# Mutating a minibinder against a bacterial Cd(II)/Pb(II)-responsive transcriptional regulator

Target sequence: MTIGDLAKAADCTTETVRYYEKQGLLPKPERGGNNYRTYGADHLERLRFVRNCRSLDLSQAEIAALLVLMQRPSADCDSVNTVLDEHIADVEARLRELRSLRDQLLALRKECQSKSTVGRCRILRGISHLGEHGTPHAR

Starting binder sequence: GPFREFTEIALETGNPDLAQPAYDKLMRAINAGEEAIKNDDSADARAYREQLKQQRRAGKLMLKLVKQ

This is the structural model for those sequences.
């Protein structure tokens, strides 16, 4: 099939197909007549897997590791569990960061003075002073 | 880049004799990248650190699998 057929079957753009090919996540296509890229069922299957992994917010590096695992069907599934557990821990860390941000915003919101002016606003003063001693935010 | 090169070798050949030198090159590039931005706390630097962390984790696992 052509690159356009592959992209349509996987519900993505031809730019997306070329991107994953360039990243090494898809096998290189064969060249047909007039030097056209020719893709097979293997490309479609892998492209769908890669896109499903991206929908779970798995990184390209994590996807690469899963692809290597899939080529070794006798390998211990514990390696798959390791990839997922590390990803879940990364997602849990992001949840904690968002909760901390939400709590910070709620604390600022409690400074609300319903009949105040912008020049006397405690929320704006609170925001202005957050960076006086600057702390890097890790992900 | 080095991660793509290593990934292609691991996926296409599965050959530990080819994978080990590509892995070593990858680890040197990751270490150099981390050193280059160790004092940079920008959003771009944080994203790059995360990418390097993911590449290190995946690289170690892929090499282990290739050598089994």
């Amino acid at each position: 099939m052509t690159i356009g057929d592959l992209a349509k079957a996987a519900d993505c753009t031809t730019e997306t197909v070329r991107y994953y090919e360039k990243q090494g996540l898809l096998p290189k296509p064969e060249r047909g007549g007039n030097n056209y890229r020719t893709y097979g069922a293997d490309h479609l299957e892998r492209l769908r897997f890669v896109r499903n992994c991206r929908s779970l917010d798995l990184s390209q590096a994590e996807i690469a590791a899963l692809l290597v695992l899939m080529q070794r069907p006798s390998a211990d599934c514990d390696s798959v569990n390791t990839v997922l557990d590390e990803h879940i821990a990364d997602v849990e860390a992001r949840l904690r960061e968002l909760r901390s941000l939400r709590d910070q915003l709620l604390a600022l919101r409690k400074e609300c003075q319903s009949k105040s002016t912008v020049g006397r606003c405690r929320i704006l003063r609170g925001i202005s002073h957050l960076g006086e001693h600057g702390t890097p935010h890790a992900r | 880049g080095p991660f793509r090169e290593f990934t292609e070798i691991a996926l296409e050949t599965g050959n530990p004799d080819l994978a080990q030198p590509a892995y070593d090159k990858l680890m040197r590039a990751i270490n150099a990248g981390e050193e280059a931005i160790k004092n940079d706390d920008s959003a771009d630097a944080r994203a790059y650190r995360e990418q390097l962390k993911q590449q290190r984790r995946a690289g170690k696992l892929m090499l282990k699998l290739v050598k089994q």

Every structure and outcome here comes from computation rather than measurement.

## 1. Val66Tyr

Which word fits the Val66Tyr mutant's binding: stronger or weaker?

Prediction: Weaker, so the start remains the running best. Val66, in the binder's third helix, only grazes target Arg72. The tyrosine mutant cannot be placed reliably, leaving no contacts to explain the loss.

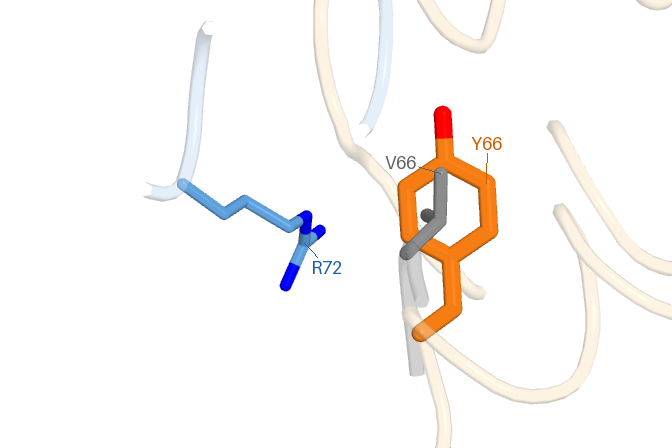
Val66Tyr beside target Arg72, with the old side chain gray, the new one orange and the target blue. Dashes in these pictures mark polar contacts in a single prediction; only those that persist from model to model count as bonds in the text.

## 2. Ala10Phe+Leu65Phe

Might the Ala10Phe+Leu65Phe mutant bind the target more poorly?

Prediction: Yes, poorer binding is expected. Binder Ala10, in the first helix, brushes target Val68, Gln71 and Arg72. Binder Leu65, in the third, rests on target Val68 and Leu69, and its backbone hydrogen-bonds to Arg72. The mutant's pose is uncertain; either ring may be too bulky.

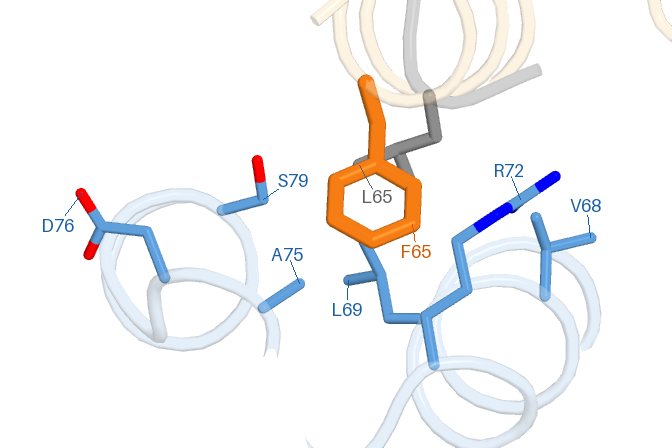
Leu65Phe with target Val68, Leu69, Arg72 and Ser79.

## 3. Phe3Leu+Gln55Arg

What happens to binding in the Phe3Leu+Gln55Arg mutant?

Prediction: It likely stays put, and neither mutation is kept. In the binder's first helix, Phe3 covers target Ala61 and Ala64, whereas leucine meets Gln60 and Ala61. In the third, Arg55 leans on target Ala61, which glutamine hardly reaches. Binder Arg57 gains salt bridges to target Glu62 and Glu86, without net benefit.

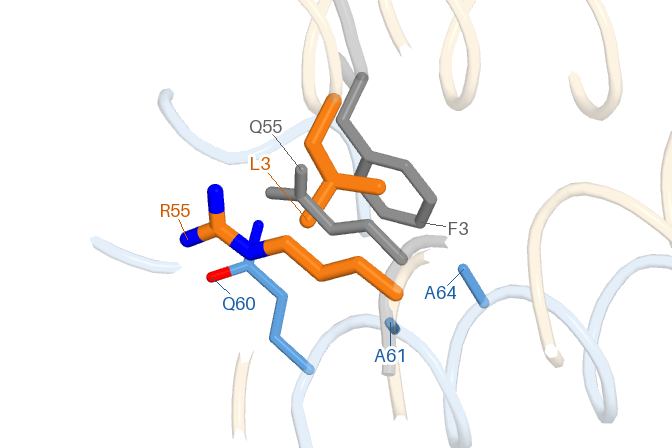
Phe3Leu+Gln55Arg with target Gln60, Ala61 and Ala64.

## 4. Lys53Tyr

Is the Lys53Tyr mutant worse at binding than the running best?

Prediction: Yes, it is modelled as worse. Lys53, in the binder's third helix, forms a salt bridge with target Asp90. Neutral tyrosine cannot supply that charge pairing, which may explain why no dependable pose emerges.

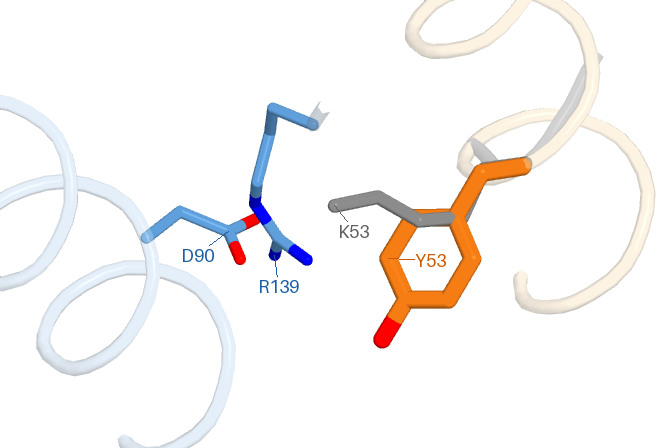
Lys53Tyr with target Asp90 and Arg139.

## 5. Leu11Phe+Lys53His

Would the Leu11Phe+Lys53His mutant be preferred over the running best for engaging the target?

Prediction: No, the running best should bind far better. Leu11, in the binder's first helix, nestles against target Leu67 and Val68, with a backbone hydrogen bond to Gln71. The mutant has no reliable placement. Phenylalanine may crowd this patch, and mostly neutral histidine probably forfeits the bridge to target Asp90.

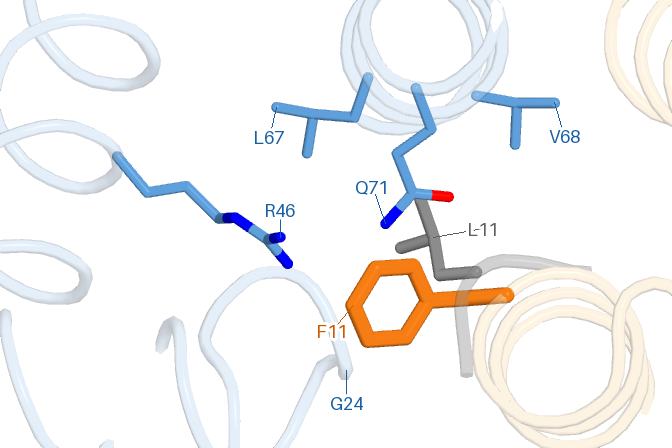
Leu11Phe laid onto the earlier design's pose, with target Leu67, Val68 and Gln71.

## 6. Met62Trp

Pick the word for the Met62Trp mutant's binding: stronger or weaker?

Prediction: Much weaker. Met62, in the binder's third helix, lies across target Ala64, Ala65 and Val68. Tryptophan alone leaves the pose uncertain, suggesting that a flexible chain fits this hydrophobic surface where a rigid double ring cannot.

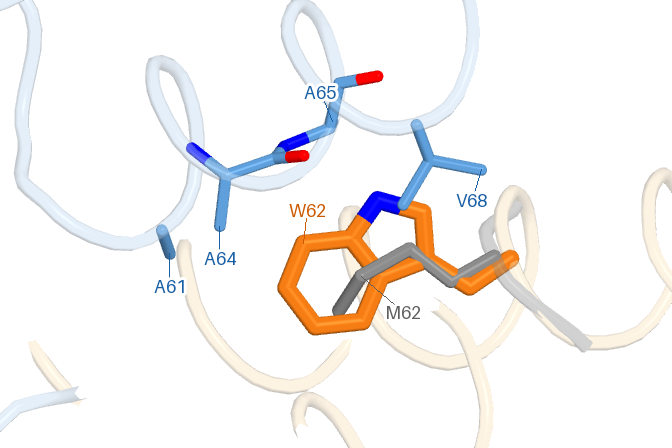
Met62Trp with target Ala61, Ala64, Ala65 and Val68.

## 7. Arg4Ala

Might the Arg4Ala mutant be expected to bind more poorly?

Prediction: No; it should bind better, and it becomes the running best. Arg4, in the binder's first helix, contacts target Lys22 and Gln23 and hydrogen-bonds to the Lys22 backbone. Alanine keeps only Gln23, but binder Thr7 now reaches target Ala64, and binder Glu12 reaches target Pro27. The short side chain may let the helix settle more favorably.

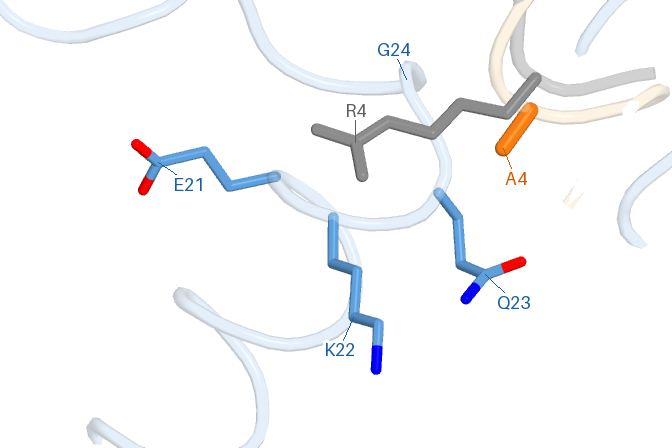
Arg4Ala with target Glu21, Lys22, Gln23 and Gly24.

## 8. Thr7Val+Tyr23Phe

What happens to binding with Thr7Val+Tyr23Phe?

Prediction: It likely stays level, so the running best stands. At binder position 7, in the first helix, valine meets target Gly24 and Ala64 just as the similarly shaped threonine does. Position 23, in the binder's second helix, makes no lasting target contact with either ring. Binder Phe3 loses target Ala64 without evident cost.

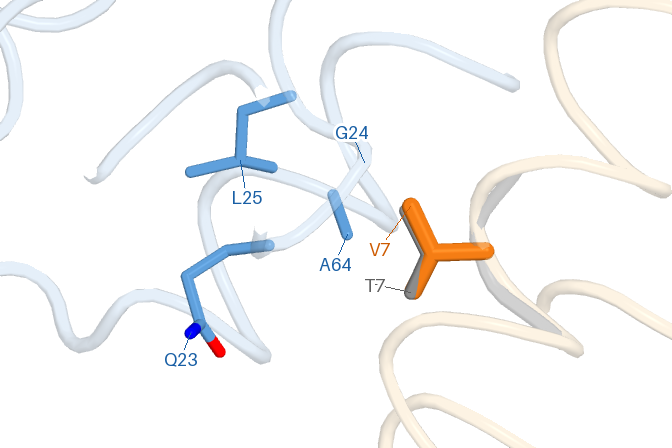
Thr7Val with target Gln23, Gly24, Leu25 and Ala64.

## 9. Arg46Tyr+Val66Asp

Is the Arg46Tyr+Val66Asp mutant worse at binding than the running best?

Prediction: Yes, it is computed to be far worse. In the binder's third helix, Arg46 has no steady partner, and tyrosine only skims target Glu97 and His137. Binder Asp66 gains a salt bridge to target Arg72. Binder Gln54 picks up target Ser59, while binder Thr7 loses target Ala64. These contacts do not explain so large a drop.

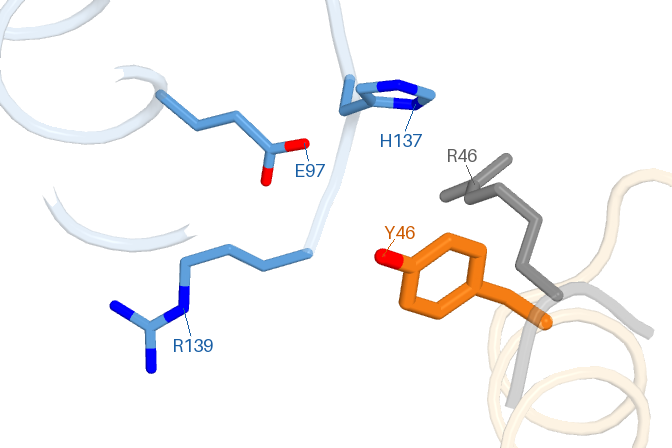
Arg46Tyr with target Glu97, His137 and Arg139.

## 10. Leu65Ile

Would the Leu65Ile mutant be preferred over the running best?

Prediction: No; neither should bind better, and leucine stays. Isoleucine preserves the packing against target Val68 and Leu69 and also touches Arg72, while the backbone hydrogen bond to Arg72 passes to binder Val66. This site seems to accept another aliphatic chain of equal size.

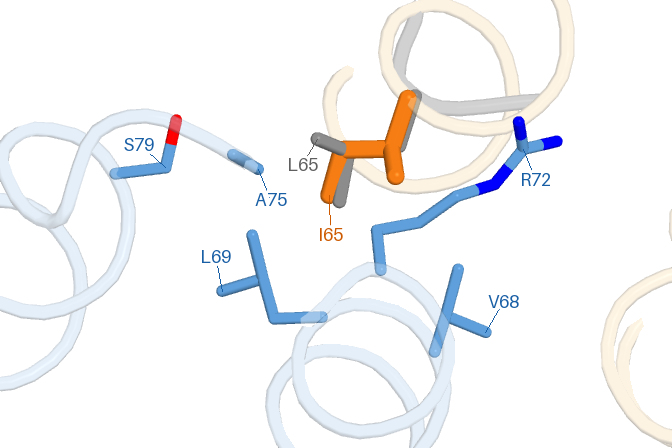
Leu65Ile with target Val68, Leu69 and Arg72.

## 11. Leu11Arg+Glu50Leu

Which describes the Leu11Arg+Glu50Leu mutant's binding: stronger or weaker?

Prediction: Weaker. Binder Arg11 hydrogen-bonds to the target Gly24 backbone and holds Gln71, but abandons Leu67 and Val68 and approaches the target's positive Arg46. Binder Glu12 also loses target Pro27. In the third helix, Glu50Leu removes a negative charge near target Asp90, which leucine just grazes. Lost packing and new repulsion plausibly outweigh that relief.

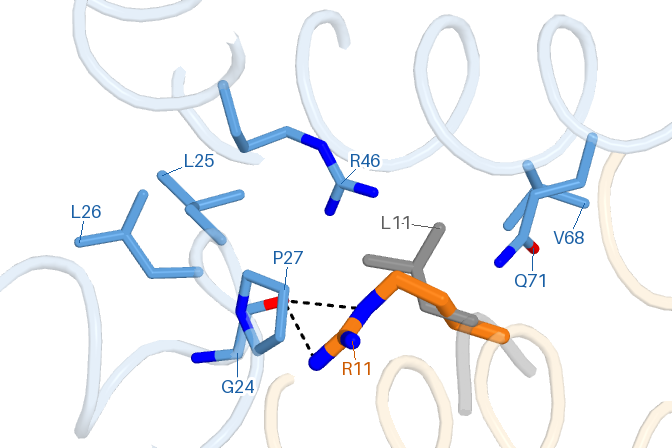
Leu11Arg with target Gly24, Arg46, Val68 and Gln71.

## 12. Phe3Trp+Leu61Trp

Might the Phe3Trp+Leu61Trp mutant bind more poorly?

Prediction: Yes, poorer binding is expected. Binder Trp3 retains target Ala61 and Ala64. Leu61, in the binder's third helix, lightly touches target Ala65, Leu69, Ser79 and Val83, whereas tryptophan presses against Ser79, Thr82 and Val83. Binder Gln54 gains target Ser59 and binder Thr7 loses target Ala64, so the added bulk may shift the binder.

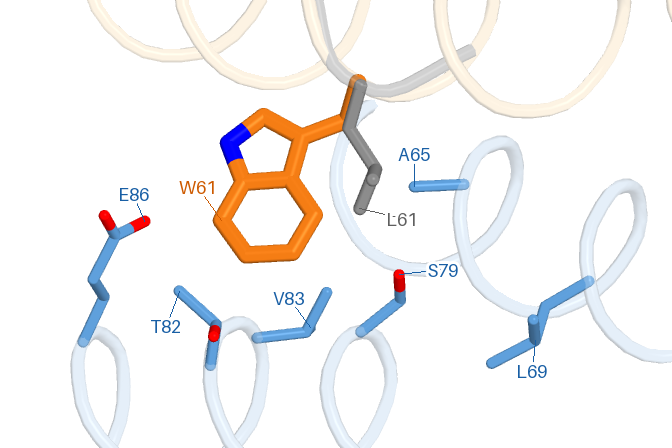
Leu61Trp with target Ser79, Thr82 and Val83.

## 13. Leu11Gln+Met62Arg

What happens to binding in the Leu11Gln+Met62Arg mutant?

Prediction: It likely goes down sharply. Binder Leu11 and Met62 both cover the hydrophobic patch around target Val68. The mutant yields no trustworthy pose, but burying a polar amide and a positive charge there would probably be costly.

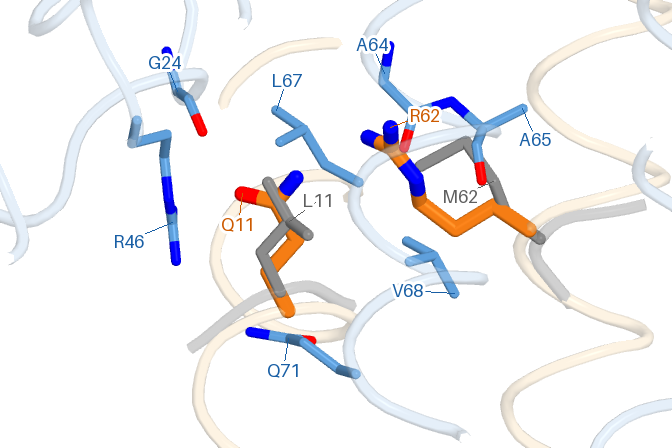
Leu11Gln+Met62Arg laid onto the earlier design's pose, with target Ala64, Ala65, Leu67 and Val68.

## 14. Glu12Ser+Glu50Leu

Is the Glu12Ser+Glu50Leu mutant worse at binding than the running best?

Prediction: No, it is modelled as better, and both mutations carry forward. Glu12, in the binder's first helix, touches target Pro27 and forms a salt bridge with target Arg46; serine gives up both. Binder Leu50 lies against target Asp90, replacing a like-charge encounter. Relieving that repulsion could explain the gain, although neither mutation is tested alone.

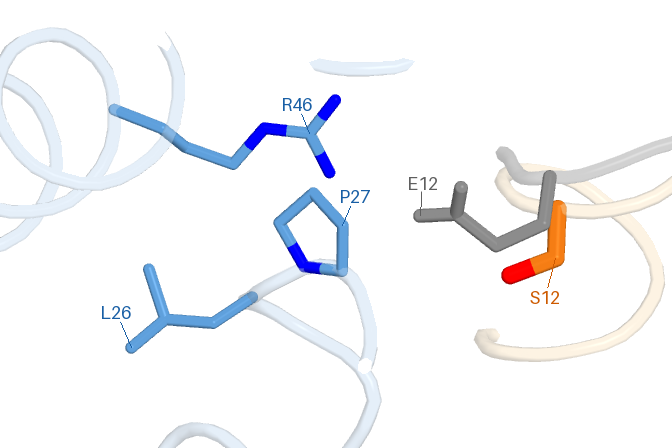
Glu12Ser with target Leu26, Pro27 and Arg46.

## 15. Glu8Ile+Ala10Val

Would the Glu8Ile+Ala10Val mutant be preferred for engaging the target?

Prediction: Yes, it should bind better, and it becomes the running best. In the binder's first helix, Ile8 rests on target Gly24 and Val10 on target Val68, where their predecessors make only glancing contact. Binder Leu11 adds packing against target Gln71, though binder Thr7 loses target Ala64. Together, the two aliphatic chains appear to fill loose spots.

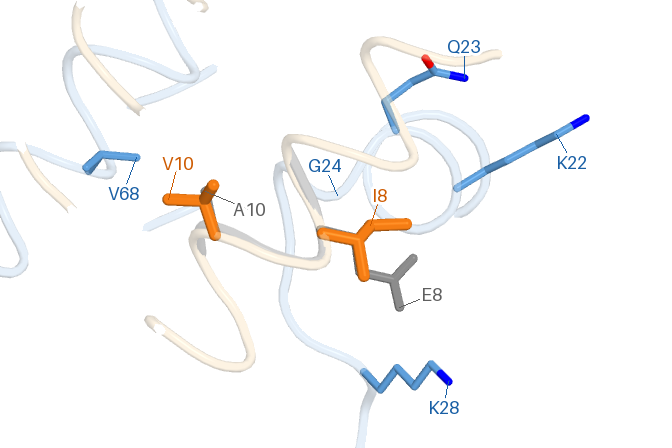
Glu8Ile+Ala10Val with target Gly24, Lys28 and Val68.

## 16. Met62Tyr+Leu65Trp

Pick the word for the Met62Tyr+Leu65Trp mutant's binding: stronger or weaker?

Prediction: Much weaker. Binder Met62 and Leu65 together cover target Ala64, Ala65, Val68 and Leu69. With two aromatic replacements, the binder cannot be positioned with confidence. Crowding is a plausible cause, consistent with Met62Trp.

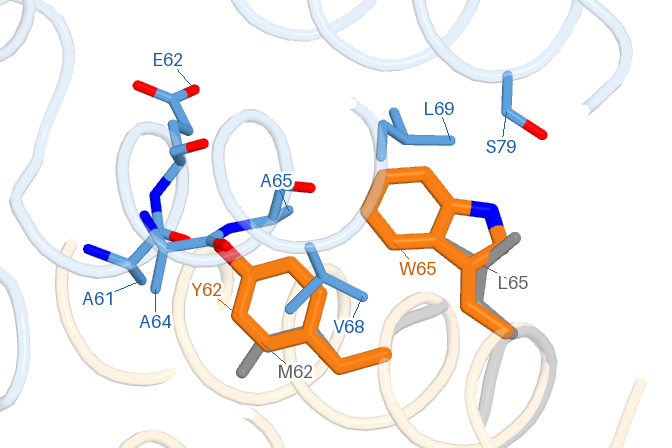
Met62Tyr+Leu65Trp laid onto the earlier design's pose, with target Ala64, Ala65, Val68 and Leu69.

## 17. Lys53Glu+Arg57Glu

Might the Lys53Glu+Arg57Glu mutant bind more poorly?

Prediction: Yes, far poorer binding is expected. In the binder's third helix, Lys53 pairs with target Asp90, and Arg57 with target Glu62, Glu86 and Asp90. Neither glutamate holds a steady contact, and binder Leu50 and Gln54 also let go of Asp90. The acidic patch presumably repels the reversed charges.

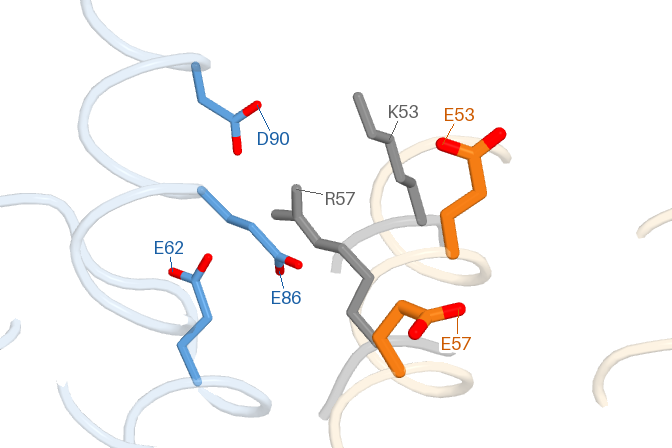
Lys53Glu+Arg57Glu with target Glu62, Glu86 and Asp90.

## 18. Leu61Tyr

What happens to binding in the Leu61Tyr mutant?

Prediction: It likely goes down. In the running best, binder Leu61 sits against target Ser79. Tyrosine keeps that contact, adds a hydrogen bond to Ser79 and reaches target Leu69. The contacts do not explain the loss, a reminder that added interactions need not improve a design.

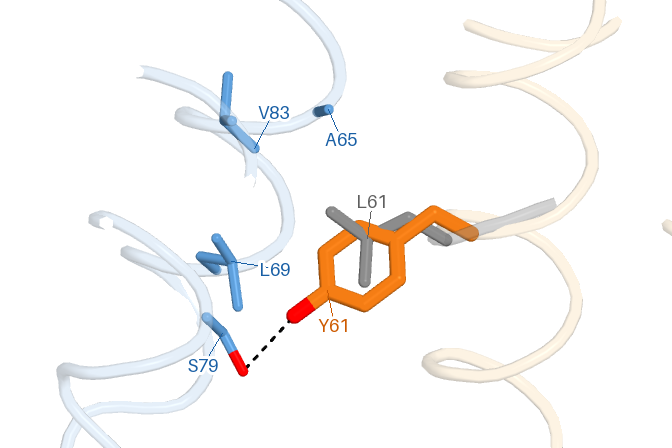
Leu61Tyr with target Ala65, Leu69, Ser79 and Val83.

## 19. Arg57Glu+Leu65Phe

Is the Arg57Glu+Leu65Phe mutant worse at binding than the running best?

Prediction: Yes, it is computed to be far worse. Binder Glu57 trades arginine's salt bridges for a like charge near target Glu86. Binder Phe65 keeps target Leu69 and the backbone bond to Arg72, but leaves Val68 for Ser79, which binder Leu61 loses. Both charge reversal and rearranged packing may contribute.

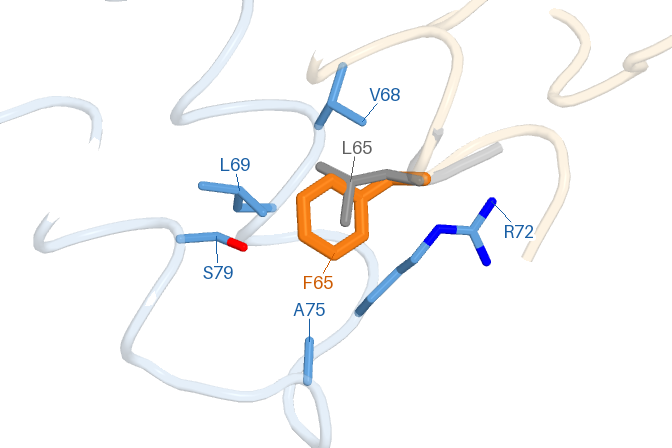
Leu65Phe with target Val68, Leu69, Arg72 and Ser79.

## The overall best

The best design carries Arg4Ala+Glu8Ile+Ala10Val+Glu12Ser+Glu50Leu. It is predicted to bind far better than the start, and its interface is modelled with confidence.

Final binder sequence: GPFAEFTIIVLSTGNPDLAQPAYDKLMRAINAGEEAIKNDDSADARAYRLQLKQQRRAGKLMLKLVKQ

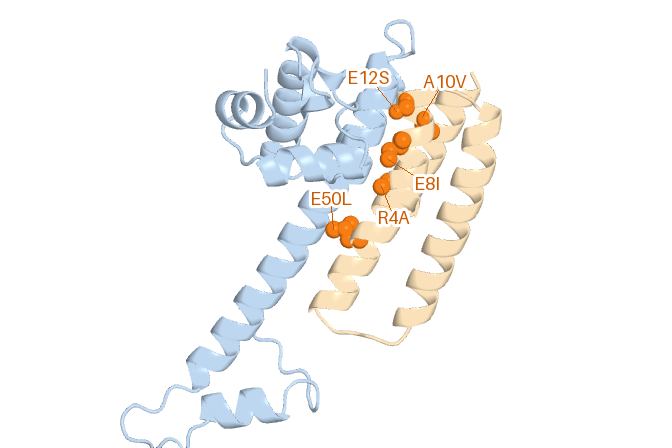
The whole final complex, with the target pale blue, the binder pale orange and side chains that differ from the start as orange spheres.

## What this target wants from a binder

The predictions favor nonaromatic hydrophobic side chains over the target helix from Ala64 to Leu69: on the binder, leucine at 11, methionine at 62, and leucine or isoleucine at 65. Alongside, binder Phe3 and Ala58 cover target Ala61, and binder Leu61 meets target Ser79.

They also favor positive charge facing target Glu62, Glu86 and Asp90. Binder Lys53 and Arg57 supply it, supported by a hydrogen bond from Gln54 and an uncharged Leu50. On the binder's first helix, small alanine is preferred to arginine at 4, and Ile8 and Val10 help as a pair. Ser12 is favored in combination with Leu50.

The predictions argue against aromatic rings at binder positions 11, 53, 61, 62 and 65, polar or charged chains at 11 and 62, and acids at 53 and 57. Single mutations support this only for rings at 53, 61 and 62; the other warnings rest on paired changes.